# Nanobody replacements at the helical face of a VapC family toxin

The nanobody covered a largely hydrophobic surface of its target, a type II toxin-antitoxin system VapC family toxin from the Terrabacteria group (the sequence may represent a single domain). Helices supplied a tryptophan, phenylalanines, aliphatic side chains and a glutamate, and a strand ran alongside them.

Target sequence: MKLLLDTHSLIWFLSGDLRLSFPARQLIEDTNNERFVSIASLWEIAIKVSIGKLQLHRPFEELFSTNSSLTVLSC

Starting nanobody: QVQLQESGGGLVQPGGSLRLSCAASGSTSGLIMWGWYRQAPGKQRELVAAIAGTTMTGYADSVKGRFTISRDNAKNTVYLQMNSLKPEDTAVYYCTAFDGTTLTMYWGQGTQVTVSS

Predicted complex (target, then binder):
């Protein structure tokens, strides 16, 4: 399945926020699914973590290196 | 630590072109995303172009089709090719880079771009 992740869903996934539903989290975690994220969303997350407005549950680099199906859609 | 140095700004006529450069030095191995912001007087700073890795790029709607971000990995340098320049592109342009290991955002000091007839 191909999943297009908006900025809020990606933030909630990376931060462990329970506003992301359990079924949605399971879809994102399933390695059989391809995840699509815009570069704008990645950039917003980078800004927030750099200024302390967002805490991640996992290393930012780990998500890039451990999930090769994460790709950036040109908007 | 990482240091970013912009160059290539200046005065140009409408319809003209400039190429901005941003050279990174220091502990650059953790850098995974690069971008160009601009800030005009009295306006909020805006992201105009970004690149992740070597080929994943994104642009603000106001610059799509006119600006191109690219990266020379061998030189630790990011470029912004700006074509078909308009007076509304007048701003200070800042290079920025994100280290995904330290979660640190680095900024250059900025380079002035002025588009005027």
């Amino acid at each position: 399945m191909k999943l297009l992740l908006d900025t809020h869903s990606l933030i909630w996934f990376l931060s462990g926020d329970l506003r992301l539903s359990f079924p949605a989290r399971q879809l994102i975690e399933d390695t059989n699914n391809e995840r699509f994220v815009s570069i704008a969303s990645l950039w917003e997350i980078a800004i927030k973590v750099s200024i302390g407005k967002l805490q991640l549950h996992r290393p930012f680099e780990e998500l890039f290196s451990t999930n090769s199906s994460l790709t950036v859609l040109s908007c | 630590q990482v240091q970013l140095q912009e160059s290539g700004g200046g005065l140009v006529q409408p319809g003209g072109s400039l190429r901005l450069s941003c050279a990174a030095s220091g502990s650059t191995s953790g850098l995974i995303m690069w971008g160009w912001y601009r800030q005009a007087p009295g306006k909020q700073r805006e992201l105009v172009a970004a690149i992740a890795g070597t080929t994943m790029t994104g642009y603000a709607d106001s610059v799509k089709g006119r600006f191109t971000i690219s990266r020379d990995n061998a030189k630790n340098t990011v470029y912004l090719q700006m074509n078909s320049l308009k007076p509304e592109d007048t701003a200070v342009y800042y290079c920025t880079a994100f280290d995904g290991t330290t979660l640190t955002m680095y900024w250059g000091q900025g380079t002035q771009v002025t588009v005027s007839s």

All structures were predicted, and the changes in binding were a computational model's assessment of those structures, with nothing measured. Residues are numbered sequentially along each chain, without an antibody numbering scheme. Each mutant was made from the best design so far, called the baseline, and compared with it. Replacements came in pairs, so no outcome could be assigned to one alone.

At the start, the binder's Met33, Leu47, Ala50, Thr96 and Met105 surrounded target Trp43. Binder Ile32 and Phe98 met target Phe60, while binder Met56 reached Val72 on the target's strand.

## The helical face and the adjoining strand

The first mutant combined I32S in CDR1 with T96V in CDR3, and the modelled interface improved. Binder Ile32 had rested against target Phe60 and Phe64. Serine stayed with Phe64 and formed a hydrogen bond to target Glu61, whose carboxylate is a natural partner for a hydroxyl, while binder Thr101 lost its hydrogen bonding to that glutamate. Binder Val96 met target Trp43 as threonine had, but with a methyl in place of the hydroxyl, plausibly a better match for the ring. Both replacements entered the baseline.

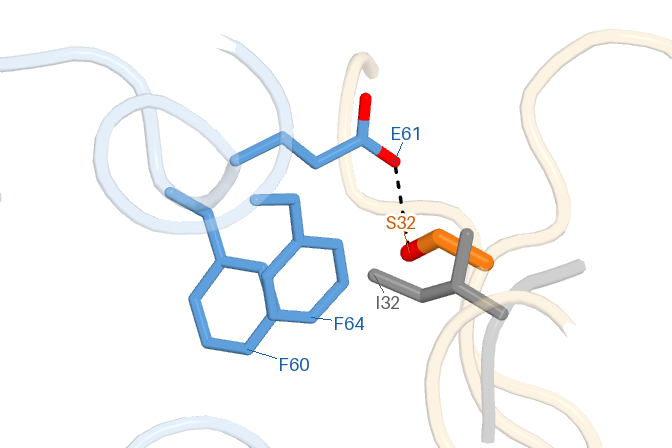
I32S beside target Phe60, Glu61 and Phe64, with the old side chain in gray, the new one in orange and target residues in blue. Throughout, dashed lines are the polar contacts of just the one model drawn; only those that persist from model to model count as bonds in the text.

With M56F and T57W in CDR2, the modelled interface deteriorated, and the baseline was kept. Binder Met56 had lain against target Leu70 and Val72, and phenylalanine extended this contact to Thr71. Binder Trp57, despite its size, only grazed target Val72, much as threonine had. Elsewhere, binder Tyr37 lost a hydrogen bond to target Trp43, while binder Met105 regained contact with that ring. These mixed changes did not clearly explain the result.

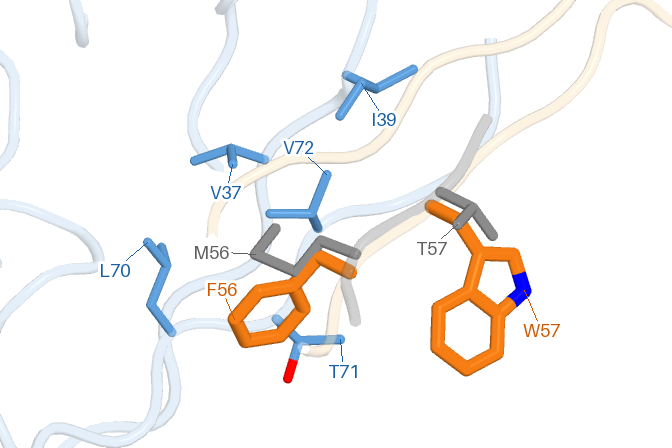
M56F and T57W with target Ile39, Leu70, Thr71 and Val72.

## Around target Trp43

The CDR3 pair F98L and M105F made the modelled interface deteriorate sharply. Binder Phe98 had spanned target Ala46, Val49 and Phe60, and leucine no longer reached Val49. Binder Phe105 added target Trp43 and Ser50 to the Ala46 and Ile47 contacts of methionine. Moving the aromatic ring from one position to the other may have spoiled the fit along the helix, even though contact was broader. Neither replacement was retained.

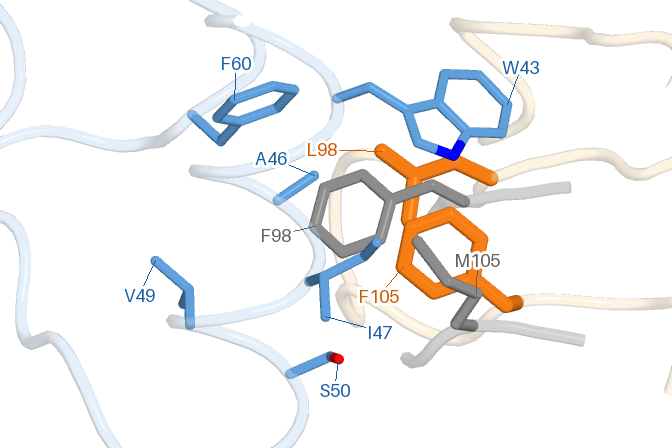
F98L and M105F with target Trp43, Ala46, Ile47, Val49, Ser50 and Phe60.

Next came G35E in CDR1 and I51N in CDR2, under which the modelled interface deteriorated severely. In the baseline, binder Gly35 lay just within reach of target Trp43, and binder Ile51 brushed target Ile39. The mutant, which was dropped, could not be placed reliably on the target, so its contacts were unknown. A charge beside the tryptophan and the loss of a hydrophobic side chain at position 51 were both possible liabilities.

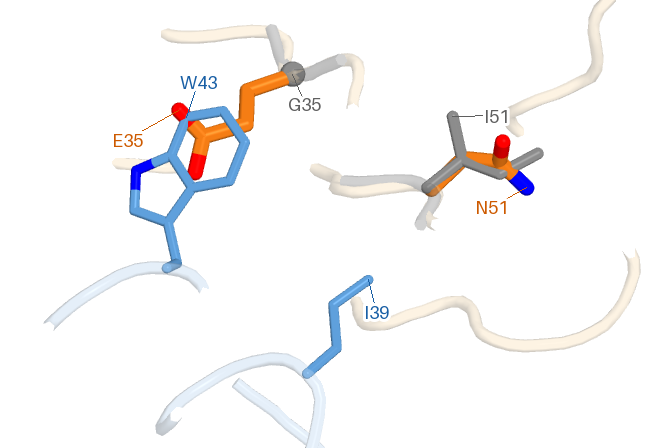
G35E and I51N laid onto the baseline's pose, near target Ile39 and Trp43.

Pairing G35F with Y59K in CDR2 caused a large deterioration of the modelled interface, and the baseline stood. Binder Phe35 reached target Leu42, Trp43 and Ala46. Binder Lys59 made a backbone hydrogen bond to target Ser74, where tyrosine had only skimmed Cys75. However, binder Met33 and Ala50 lost contact with target Trp43, and binder Tyr37 lost its hydrogen bond to it. Although binder Met105 and Trp107 gained contact there, the new ring seemed to have displaced the tryptophan's established neighbours.

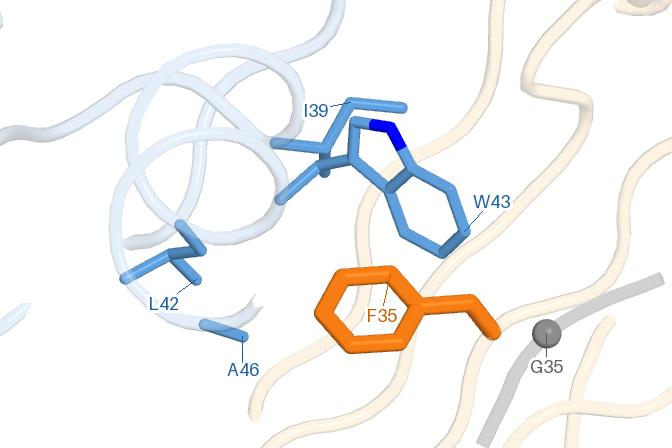
G35F with target Ile39, Leu42, Trp43 and Ala46.

When M33L and W34M were made together in CDR1, the modelled interface improved. Binder Leu33 kept methionine's contacts with target Leu42, Trp43 and Phe60 but gave up Phe64. A branched, less flexible side chain may have suited this hydrophobic patch. Position 34 remained marginal to target Trp43.

Farther away, binder Leu47 gained target Ile39, and backbone hydrogen bonds appeared from binder Tyr59 to target Ser74 and from binder Gly100 to target Glu61. These gains may have outweighed the losses, which included the bond from binder Tyr37 to target Trp43 and the contact of binder Phe98 with target Val49. This mutant became the baseline.

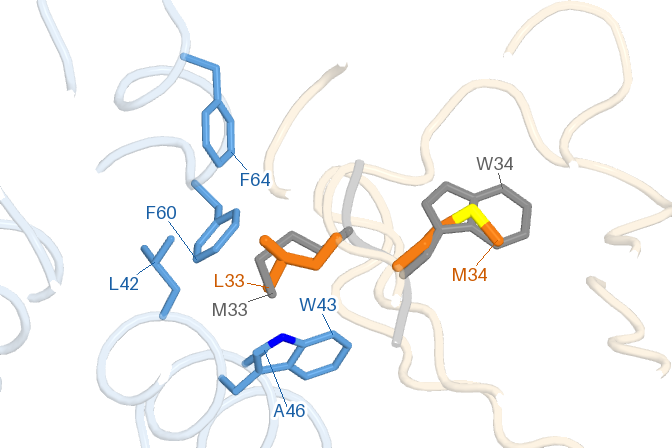
M33L and W34M with target Leu42, Trp43, Ala46, Phe60 and Phe64.

## From Trp43 to the target's Phe60, Glu61 and Phe64

G35L was then combined with G53N in CDR2. The modelled interface deteriorated greatly, and the pair was discarded. Binder Gly35 and Gly53 had made only glancing contact with target Trp43 and Phe64, respectively, and no dependable arrangement was predicted for the mutant. Glycine fits tight spaces and allows unusual backbone angles, and either property could have mattered here.

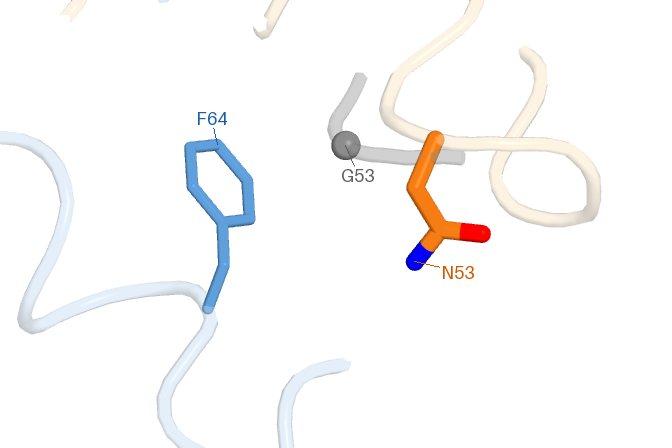
G53N laid onto the baseline's pose, beside target Phe64.

A mutant carrying G53L and the CDR3 replacement T101I showed a marked deterioration of the modelled interface and was set aside. Binder Leu53 made fuller contact with target Phe64 than glycine had, while Ile101, like threonine, hardly reached target Glu61. Binder Met56 lost Phe64, however, and binder Leu47 and Tyr59 lost their links to target Ile39 and Ser74. The leucine may have gained its contact by unsettling the rest of CDR2 and the nearby framework.

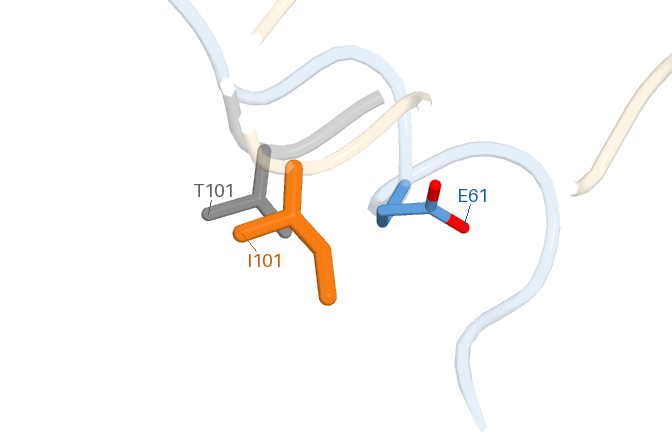
T101I beside target Glu61.

After L33Y in CDR1 and A97Q in CDR3, the modelled interface deteriorated steeply, leaving the baseline unchanged. Binder Leu33 had nestled among target Leu42, Trp43 and Phe60, with binder Ala97 at the fringe of Trp43. The mutant's position was too uncertain for contacts to be read. Tyrosine may have been too bulky or polar for a site that had accommodated methionine and leucine, but the glutamine could equally have been responsible.

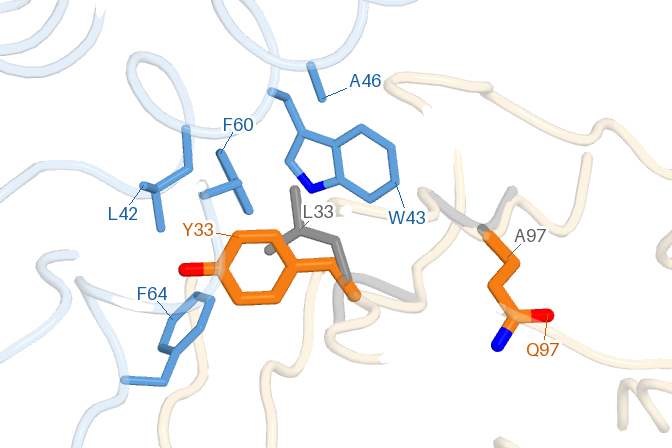
L33Y and A97Q laid onto the baseline's pose, with target Leu42, Trp43 and Phe60.

S32I restored the original CDR1 residue alongside F98Y, and the modelled interface deteriorated strongly. In this baseline, binder Ser32 leaned on target Phe64, and isoleucine added Phe60 and Glu61. Binder Tyr98 kept phenylalanine's contacts with target Ala46 and Phe60, but the backbone hydrogen bond from binder Gly100 to target Glu61 disappeared. A nonpolar group against the glutamate or a hydroxyl in a hydrophobic site could have been costly. Neither replacement was carried forward.

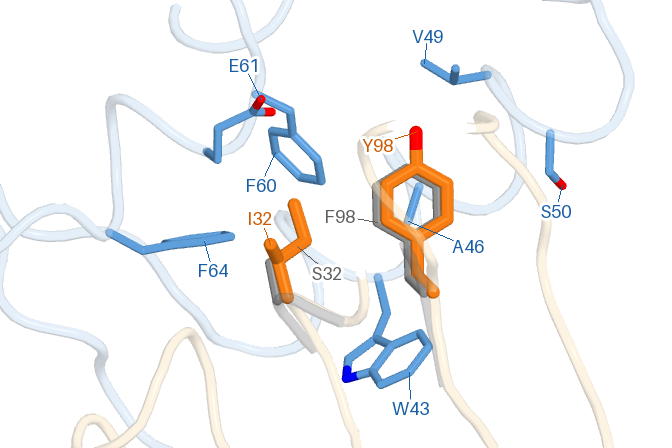
S32I and F98Y with target Ala46, Val49, Phe60, Glu61 and Phe64.

## CDR2 and the target's Ile39, Ser74 and Cys75

Combining S32F with G58I in CDR2 brought a large deterioration of the modelled interface, so the baseline remained. Binder Phe32 reached target Val72 as well as Phe64. Binder Ile58 pressed against target Ile39 and Cys75, where glycine had lightly touched Ile39 and Ser74. Binder Leu47 and Ala50 both lost Ile39, and binder Ala52 switched to it from target Phe64. New hydrogen bonds from binder Tyr37 and Thr57 apparently did not compensate for this rearrangement.

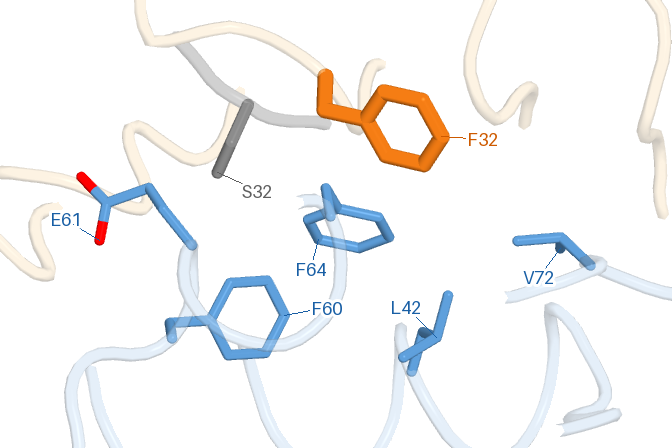
S32F with target Leu42, Phe60, Glu61, Phe64 and Val72.

G58I was also tried with Y59S, and the modelled interface deteriorated heavily. Binder Ile58 contacted target Ile39, Ala40 and Cys75, and binder Leu47 and Ala50 again lost Ile39. Binder Tyr59 had formed backbone hydrogen bonds with target Ser74 and Cys75, whereas serine held no lasting contact. A side chain can help position its own backbone, so these bonds may have depended on the tyrosine, or on the room left by its glycine neighbour. The mutant was not kept.

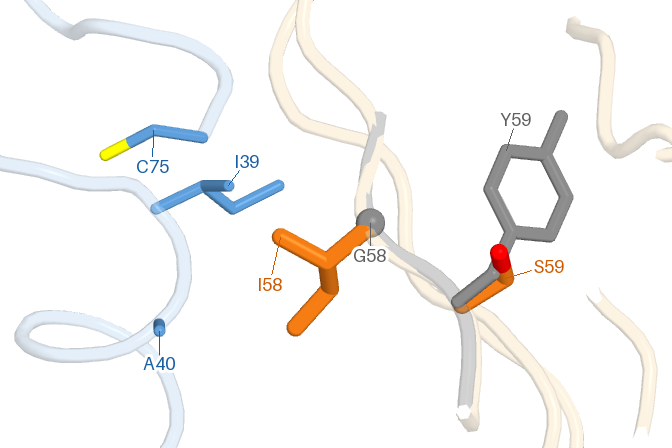
G58I and Y59S with target Ile39, Ala40 and Cys75, the old binder laid onto the new pose.

## CDR2 and CDR3 across the hydrophobic surface

With G53T and F98L, the modelled interface deteriorated substantially, and both were dropped. Binder Gly53 had sat at the edge of target Phe64, and binder Phe98 had bridged target Ala46 and Phe60. The prediction gave no trustworthy placement for the mutant. Threonine's branch close to the backbone might have strained CDR2, while leucine lacked the flat ring that had met Phe60.

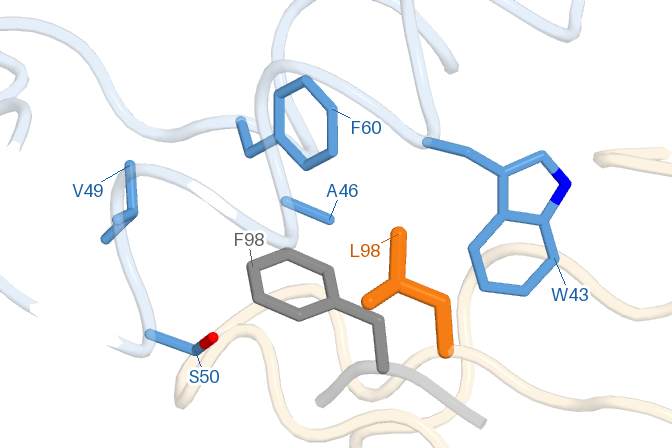
F98L with target Trp43, Ala46, Val49, Ser50 and Phe60.

The CDR2 replacements G53E and G58S led to a pronounced deterioration of the modelled interface and were not adopted. Glancing glycine contacts gave way to fuller ones, with binder Glu53 against target Phe64 and binder Ser58 against target Ile39. Both put polar groups by hydrophobic partners. Meanwhile, binder Ala52 lost Phe64, and binder Leu47 and Ala50 lost Ile39. The same Ile39 losses had accompanied G58I, suggesting that even a small side chain at position 58 intruded.

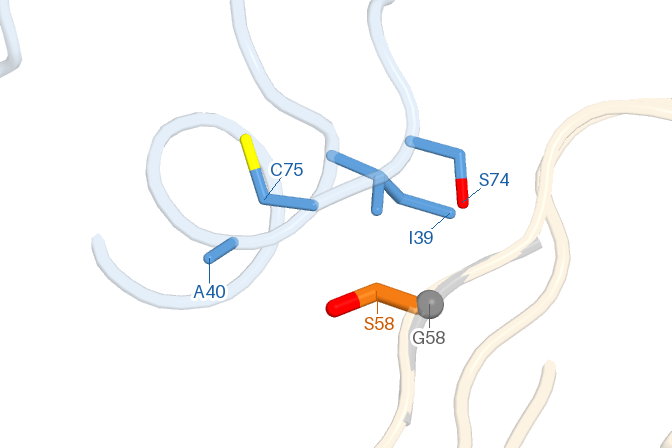
G58S with target Ile39, Ala40, Ser74 and Cys75, the old binder laid onto the new pose.

In the mutant with G35T and F98W, the modelled interface deteriorated sharply, and the baseline was retained. Without a reliable model of the complex, it was unclear whether binder Trp98 could keep phenylalanine's contacts with target Ala46 and Phe60. Threonine joined glutamate, phenylalanine and leucine in faring poorly at binder position 35. That pattern fitted a need for space beside target Trp43, although each had come with a second replacement.

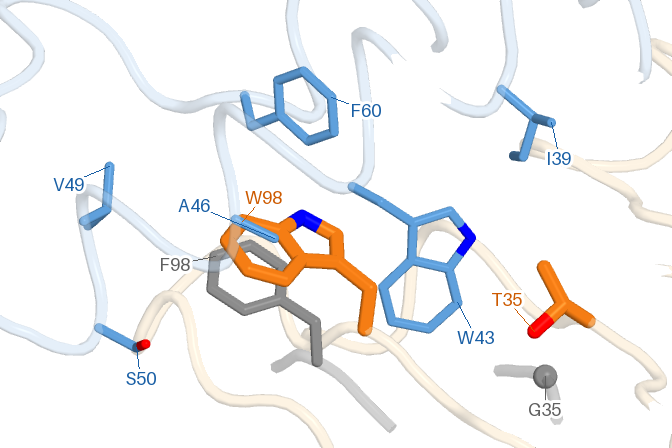
G35T and F98W with target Ile39, Trp43, Ala46, Val49 and Phe60.

F98N and G100Y, both in CDR3, made the modelled interface deteriorate severely and were discarded. The baseline had placed binder Phe98 against target Ala46 and Phe60, with the backbone of binder Gly100 bonded to target Glu61. The mutant's contacts could not be established. Asparagine would offer little hydrophobic surface, and tyrosine might have changed the loop shape that allowed the backbone bond.

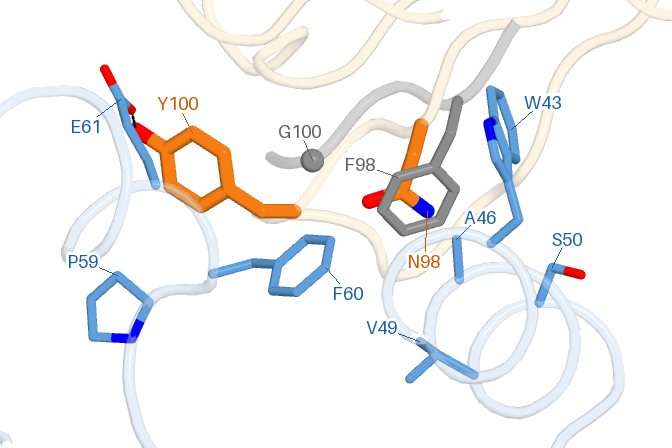
F98N and G100Y with target Ala46, Val49, Pro59, Phe60 and Glu61.

## The flanks of target Trp43 and the Glu61 edge

T54S in CDR2 was paired with M105L in CDR3, and the modelled interface improved. Neither threonine nor serine at binder position 54 made a persistent target contact. Binder Leu105 kept methionine's contacts with target Trp43 and Ile47 and let go of Ala46. Leucine's compact shape may have fitted those side chains better, but the contacts alone did not explain the gain, and an indirect effect of serine remained possible. Both replacements joined the baseline.

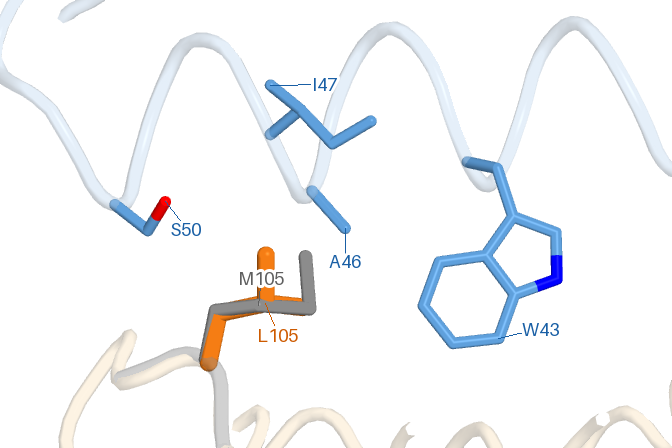
M105L with target Trp43, Ala46, Ile47 and Ser50.

Under A50D and G58F in CDR2, the modelled interface deteriorated greatly, and neither was kept. Binder Ala50 had fitted against target Ile39 and Trp43. Aspartate stayed with Trp43 and formed a hydrogen bond to it but lost Ile39, while binder Phe58 had no stable contact where glycine had skimmed the target. The whole binder sat differently, perhaps because the earlier arrangement could not accommodate a charge or a large ring near Ile39.

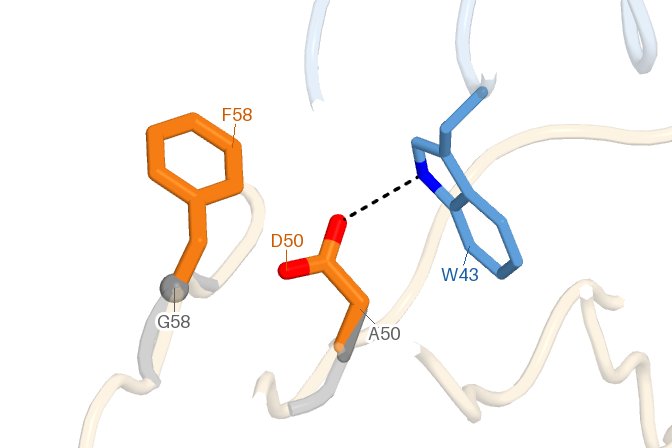
A50D and G58F with target Trp43, the old binder laid onto the new pose.

Introducing G100Y and T101I into CDR3 produced a steep deterioration of the modelled interface, and the baseline stood. By this stage, binder Gly100 only brushed target Phe60 and Glu61, and binder Thr101 was similarly marginal to Glu61. The mutant could not be positioned with confidence. Bulkier, more hydrophobic residues may have suited neither the loop's shape nor its acidic neighbour on the target.

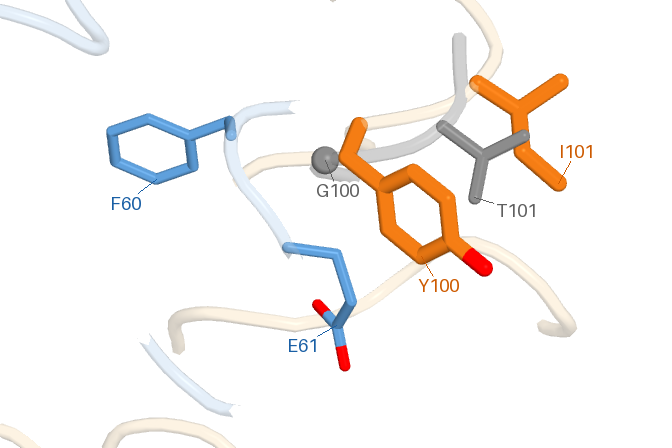
G100Y and T101I with target Phe60 and Glu61.

## The whole interface

The best design carried I32S, M33L, W34M, T54S, T96V and M105L. Its modelled interface had improved greatly over the start, although the structure of that interface was predicted with only moderate confidence.

Final nanobody: QVQLQESGGGLVQPGGSLRLSCAASGSTSGLSLMGWYRQAPGKQRELVAAIAGSTMTGYADSVKGRFTISRDNAKNTVYLQMNSLKPEDTAVYYCVAFDGTTLTLYWGQGTQVTVSS

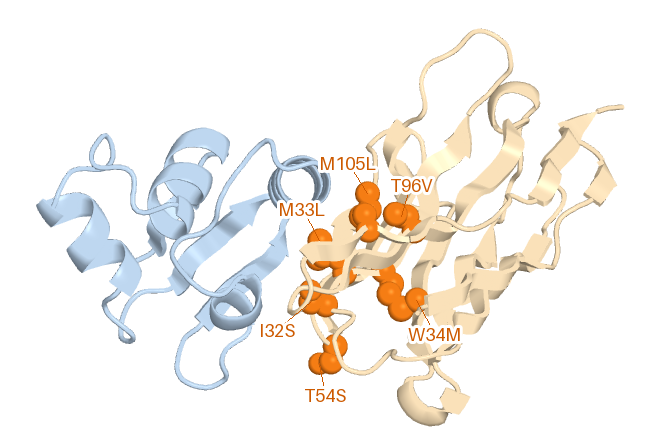
The whole final complex, with the target in pale blue, the binder in pale orange and side chains that differ from the start as orange spheres.

The predictions favored a close hydrophobic fit around target Trp43, provided by the binder's aliphatic Leu33, Leu47, Ala50, Val96 and Leu105 together with Tyr37. Leu47 and Ala50 also covered target Ile39. Along the helices, the preferred design set binder Phe98 against target Ala46 and Phe60, binder Leu103 against target Val49, and the binder's small Ser32 and Ala52 against target Phe64. The flexible binder Met56 linked target Phe64 to Leu70 and Val72, and binder Tyr59 made backbone hydrogen bonds with target Ser74 and Cys75.

Within the limits of paired replacements, the predictions favored keeping glycine at binder positions 35, 53, 58 and 100, and phenylalanine at 98. They argued against bulk at 32, aromatic rings at 33, 56 and 105, and acidic side chains beside the target's hydrophobic residues. They also tended to disfavor larger side chains that gained contacts while displacing those already made around target Ile39, Trp43 and Phe64.